The starting design, a 63-residue minibinder, sat against a DUF3858 domain-containing protein from Flavobacterium. All structures and binding effects described here are computed predictions, not measurements.

Target sequence: MLFFLNEKNPFKQEKREYPVDFGFPFAKRYAITITLPDNFEVENLPKSLGLIMEDNLGVFKFDVAVVDKKIQLSMIHQINEAIFPVDKYEMLKEYYKTMIAKQTEKIVLKRI

Starting design: MARPRFPIETERGVLSFEVVLRPDAENPDQDVRVIAGEGFSEEEAERLKNSFKIEASEEEERQ

Folding the sequences together gives this model.
Amino acid sequence: MLFFLNEKNPFKQEKREYPVDFGFPFAKRYAITITLPDNFEVENLPKSLGLIMEDNLGVFKFDVAVVDKKIQLSMIHQINEAIFPVDKYEMLKEYYKTMIAKQTEKIVLKRI
Amino acid sequence: MARPRFPIETERGVLSFEVVLRPDAENPDQDVRVIAGEGFSEEEAERLKNSFKIEASEEEERQ
């Protein structure tokens, strides 16, 4: 399934004395298509979400839609700086929390 | 590294799909795992998995 996130936020510390170092800026992109059997239809989808950190330091975009009998999900997780200073830690922690939470939202199917 | 899930709620319980993407996978459904919650046998979960088709791709870019 979605393959870029842990079950929990990796940023557990309340405070940090040192920067977070990703080593390099990166972007991860995922696309998933689920083709439904004829006897199922979508009852509820997670809502799409766009999240941009200040100064464009990171972008998380989650899009989900139903086209015909297919559920199409796309997701982008982009970090635009290798090093996040200590004063950006709280923002980075909240970004990961929001991104991880989005992945646990349910897709509800109804049997026809 | 953890694998994200999208839980699918059914009348009998929750199914989750774990997708393991390989850089050059030409058959991504071979990398899909169905995880059945309570109320499903392994056989039922496998039949339900086979009734869904899941196609997945992953790209990573370093700058």

The binder paired with the target along two strands. Its C-terminal stretch, K53 to Q63, made a ladder of backbone hydrogen bonds with the target from T35 to P25, while P7 and E9 in its first strand bonded to the backbone of target I107. Binder F6, I8, F52 and I54 rested against hydrophobic target residues, including I34, L73, I107 and L109.

In round 1, the interface of the R3I variant was predicted to bind no differently. The loop arginine had only grazed target F3 and L5, and isoleucine found no lasting contact, so there was probably little to lose. The starting design remained the parent sequence.

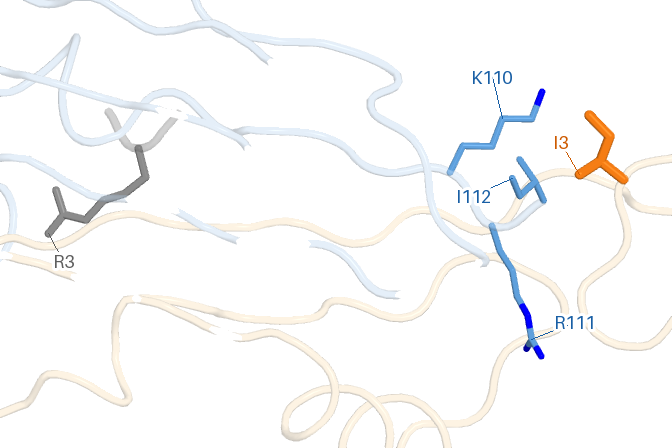
R3I with the old binder laid onto the new pose, showing the old side chain in gray, the new one in orange and target K110, R111 and I112 in blue. The close-ups each come from a single predicted structure, whose polar contacts are dashed; the description keeps to bonds found in a majority of the models.

For T10I/E58L, in round 2, predicted binding to the target was lower. Binder T10 had made no consistent contact, while E58 had leaned on target Y30. Both polar side chains became hydrophobic, but the variant could not be placed reliably, so neither change could be singled out. The pair was dropped.

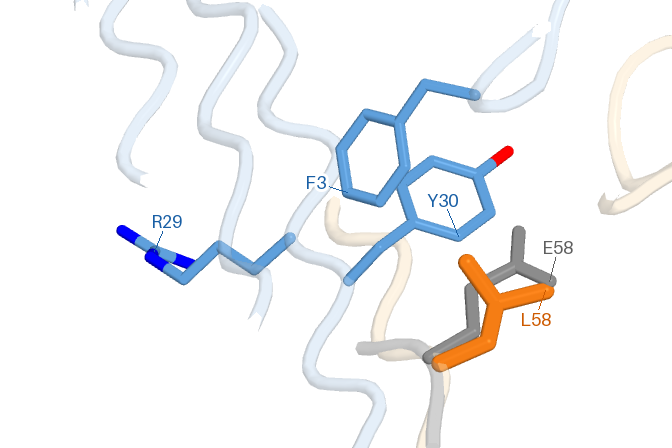
E58L near target F3, R29 and Y30.

Per the model, V19G/E55P in round 3 probably lowered affinity. Binder V19 had touched target F3, and E55 had paired with the backbone of target T33. Glycine removes a side chain and proline lacks the amide hydrogen used in strand pairing, so either could have done harm. No dependable pose emerged, and neither was kept.

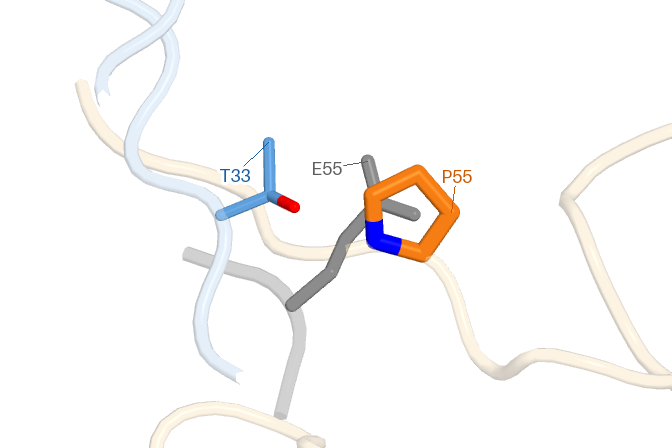
E55P beside target T33, with the variant laid onto the earlier design's pose.

Round 4 tried P4R/E55M, with no effect on affinity expected. Binder position 4 traded contacts with target L2, F3 and F4 for a salt bridge to target E7 and a hydrogen bond to target Y30, while binder R5 lost its own bridge to E7, perhaps an even exchange. Binder M55 kept the backbone bond to target T33, which does not require a glutamate side chain. The parent sequence stood.

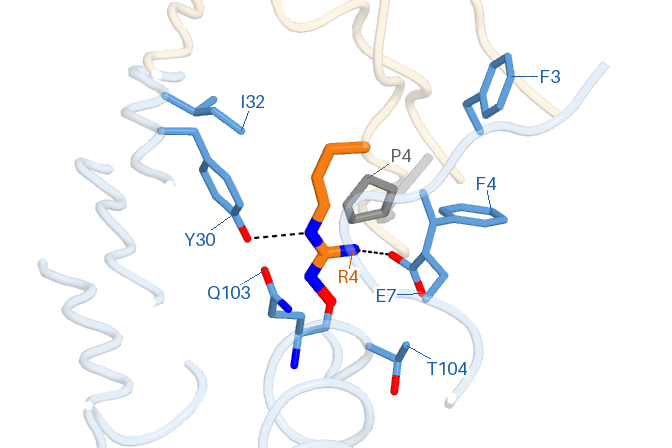
P4R among target F3, F4, E7 and Y30.

In round 5, A2S/E61D was expected to leave binding as it was. Binder position 2 went from resting on target N6 to brushing target E7. The shorter D61 lost the salt bridge to target R29 but kept its backbone bond to target A27, suggesting that the bridge was dispensable here. The pair was not adopted.

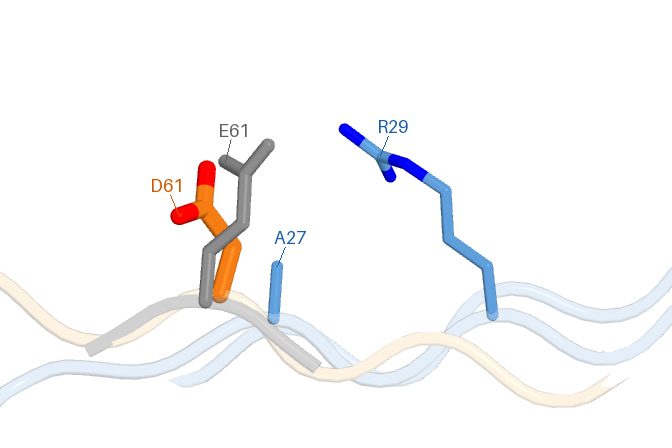
E61D beside target A27 and R29.

With S51Q/F52L, in round 6, the modelled binder held the target more firmly. In the binder's helix, S51 had rested on target P37, whereas glutamine only skimmed T35, P37 and F40. F52 had touched target L36, P37 and L109, and leucine retained only L109. Elsewhere, binder L48 reached target F40, F6 reached target M75 and E9 reached target K106. The smaller leucine may have let the binder settle more closely, though the two substitutions were never separated. This variant became the parent sequence.

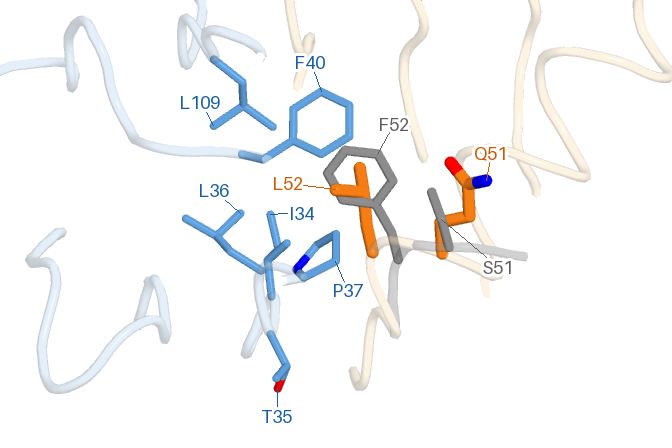
S51Q/F52L near target T35, L36, P37, F40 and L109.

For the P7N variant of round 7, the interface was predicted to bind far better. Proline had touched target T104 and K106, asparagine touched target M1 and K106, and both made a backbone bond to target I107. Binder F6 gained target I34 and lost M75, while binder L52 left target L109. These shifts alone did not explain so large a gain. Asparagine frees the backbone from proline's ring and adds hydrogen-bond donors, which plausibly suited the neighbouring target loop. P7N was carried forward.

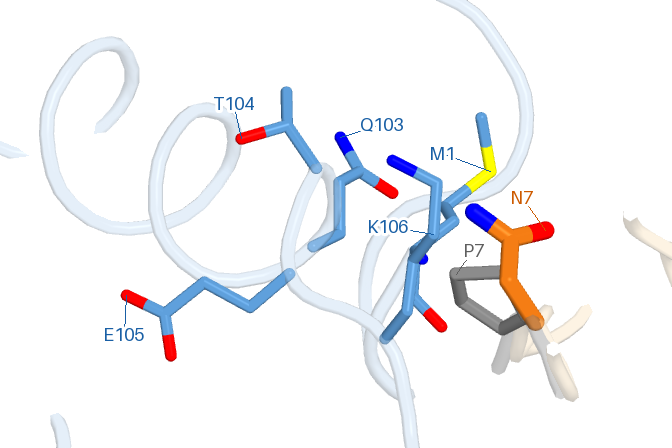
P7N beside target M1 and Q103 to K106.

For F6D/R62E, in round 8, computed binding was much lower. Binder F6 had nestled against target F3, I32 and I34, and R62 had lain on target F24. The variant had no trustworthy pose. Placing a carboxylate among hydrophobic side chains was a likely cost, but the charge reversal at 62 could also have contributed. Both were discarded.

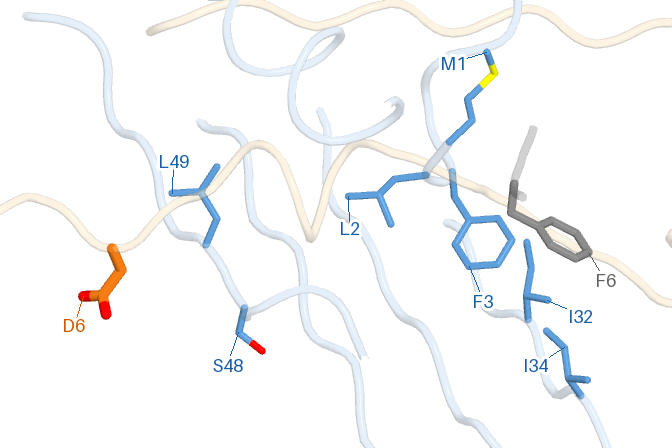
F6D near target F3, I32 and I34, with the variant laid onto the earlier design's pose.

According to the model, V14E/L21P in round 9 probably boosted affinity. Valine had already touched target K106, and glutamate kept that contact while adding a salt bridge. Binder L21 had only grazed target Y30, and proline made no persistent contact. Meanwhile, the binder's M1 settled against target Y30 and M75 and formed a backbone hydrogen bond to target H77, although binder R5 lost its bridge to target E7. The new charge pair and the seated N-terminus could each have helped. Both substitutions entered the parent sequence.

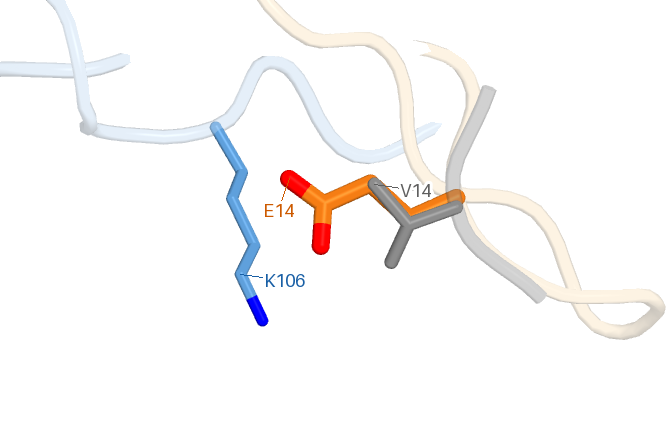
V14E beside target K106.

In round 10, the predicted effect of E60Q on affinity was detrimental. Glutamine lay against target K28 just as glutamate had, but binder M1 lost its contact with target Y30 and its bond to target H77. A negative charge may have been useful beside the lysine, even though no salt bridge had been seen. E60 stayed.

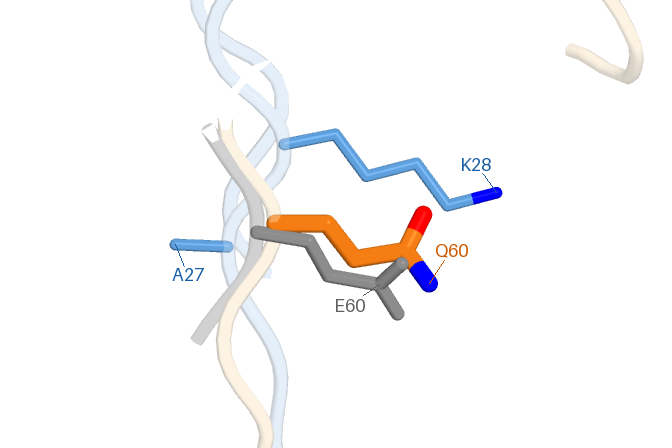
E60Q beside target A27 and K28.

E58S, in round 11, was expected to leave binding unchanged. Serine still touched target Y30 but lost glutamate's hydrogen bond to it. The backbone of binder A2 bonded to Y30 instead, while binder M1 lost its bond to target H77. Neither lost bond appeared essential, and the parent sequence was retained.

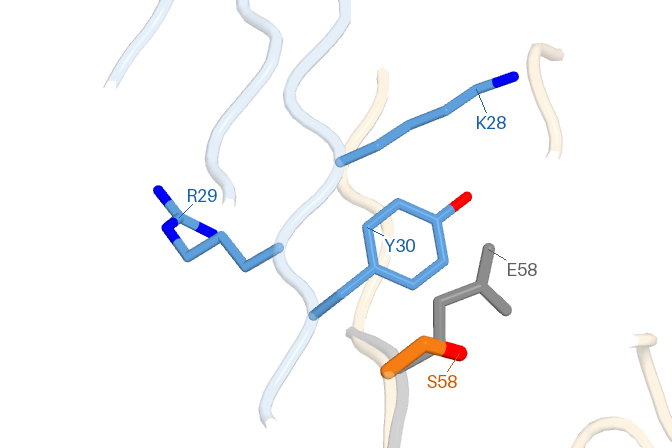
E58S near target K28, R29 and Y30.

With A56Q, in round 12, the binder was predicted to hold the target far less firmly. Alanine and glutamine alike made only glancing contact with target A31 and I32, so the local contacts did not explain the drop. Binder M1, however, lost its hold on target Y30, M75 and H77, and the larger polar side chain may have disturbed the binder's own packing. Alanine was kept.

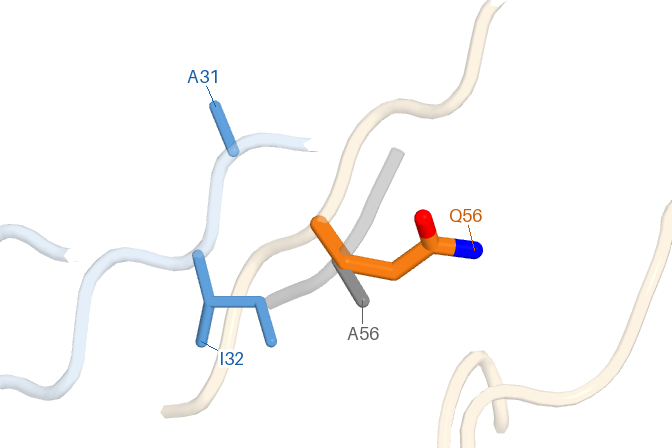
A56Q beside target A31 and I32.

For the M1V/K53L variant of round 13, the modelled interface bound much worse. Binder M1 had reached among target Y30, M75, H77, M99 and Q103, and K53 had paired with the backbone of target T35. The model found no reliable placement. A short, branched valine would probably fill methionine's site poorly, but K53L could not be cleared of a share in the loss. Neither went forward.

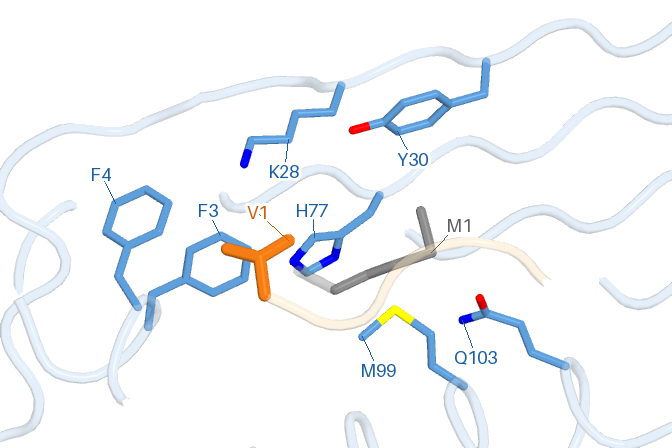
M1V near target Y30, H77, M99 and Q103, with the variant laid onto the earlier design's pose.

For E58L on its own, in round 14, predicted binding was far lower. Glutamate had both touched and hydrogen-bonded to target Y30, whereas leucine held no stable contact. The pose shifted, and binder M1 lost target Y30, M75 and H77. Since serine had been tolerated without that hydrogen bond, the trouble seemed to be leucine's hydrophobic bulk. The substitution was rejected.

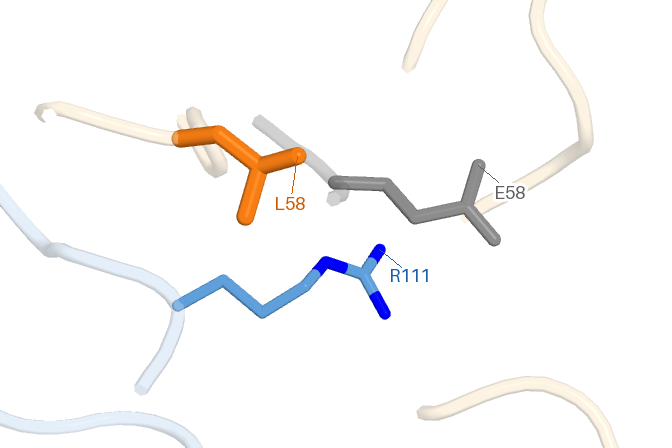
E58L and target R111, with the old binder laid onto the new pose.

Per the model, E59P in round 15 probably lowered affinity sharply. Proline touched target R29 and Y30, but the backbone hydrogen bond to R29 was gone, and binder M1 lost target Y30 and H77. Without an amide hydrogen, proline most likely broke a rung of the strand pairing. The parent sequence was unchanged.

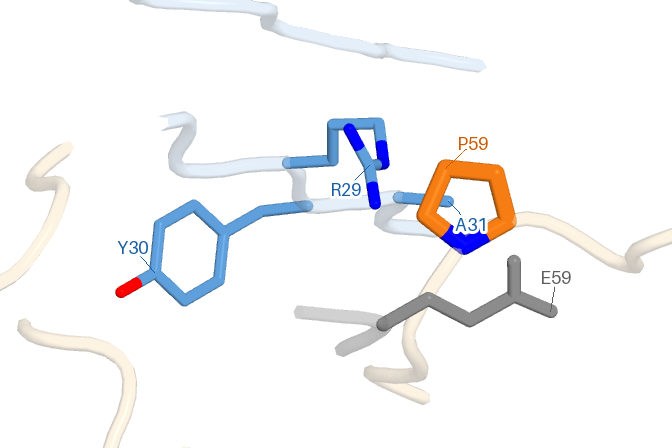
E59P near target R29, Y30 and A31, with the old binder laid onto the new pose.

In round 16, the computed effect of V19P/E55D on affinity was strongly detrimental. Binder V19 had rested on target Y30 and I32, while proline scarcely reached I32. Binder D55 preserved the backbone bond to target T33. Binder M1 lost target M75 and H77, and R5 lost a backbone bond to target Q103. The contacts pointed toward the proline, although aspartate also favors strands poorly and neither was tested alone. The pair was set aside.

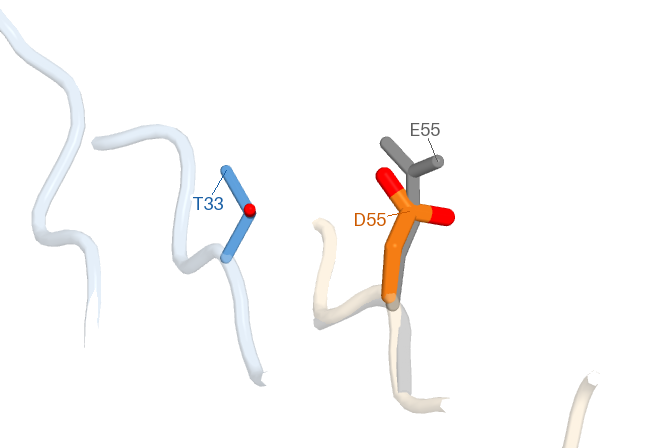
E55D beside target T33.

The best design overall came from round 9 and carried P7N/V14E/L21P/S51Q/F52L. It was predicted to bind far better than the start, with a confidently modelled interface.

Final design: MARPRFNIETERGELSFEVVPRPDAENPDQDVRVIAGEGFSEEEAERLKNQLKIEASEEEERQ

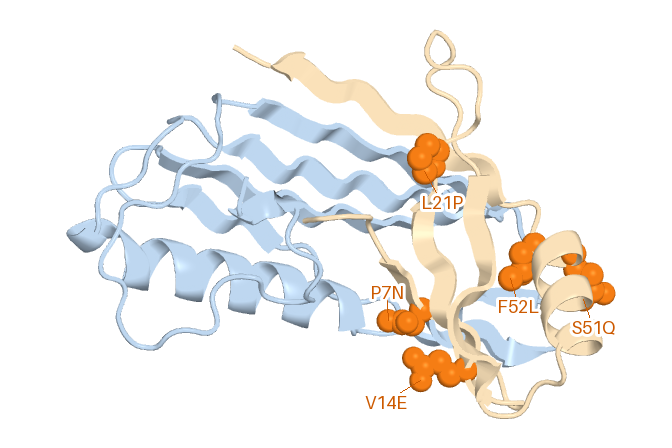
The final complex, with the target in pale blue, the binder in pale orange and the side chains that differ from the start as orange spheres.

For this target, the predictions favored a binder that paired along both strand edges, with positions 53 to 63 following target T35 to P25, and positions 7 and 9 following target I107 and L109. The clearest single gain came from asparagine at 7, which in the final model hydrogen-bonded to the backbone of target Q103, T104 and E105. Hydrophobic binder residues supplied much of the remaining contact: F6 against target I32, I34 and L73, I8 against L109, V19 against Y30 and I32, L48 against F40, and L52 and I54 against I34. Binder M1 sat among target Y30, M75, H77, M99 and Q103, and it came loose in many of the variants predicted to be weaker.

The predictions also favored acidic residues near the target's lysines, with binder E9 and E14 at K106 and E60 at K28, along with a small alanine at 56 and a polar glutamate or serine at 58. They disfavored proline at 59, glutamine at 56 or 60, and leucine at 58. On the less certain evidence of paired substitutions, they also argued against a charge at 6, a shorter side chain at 1, proline at 55, and glycine or proline at 19.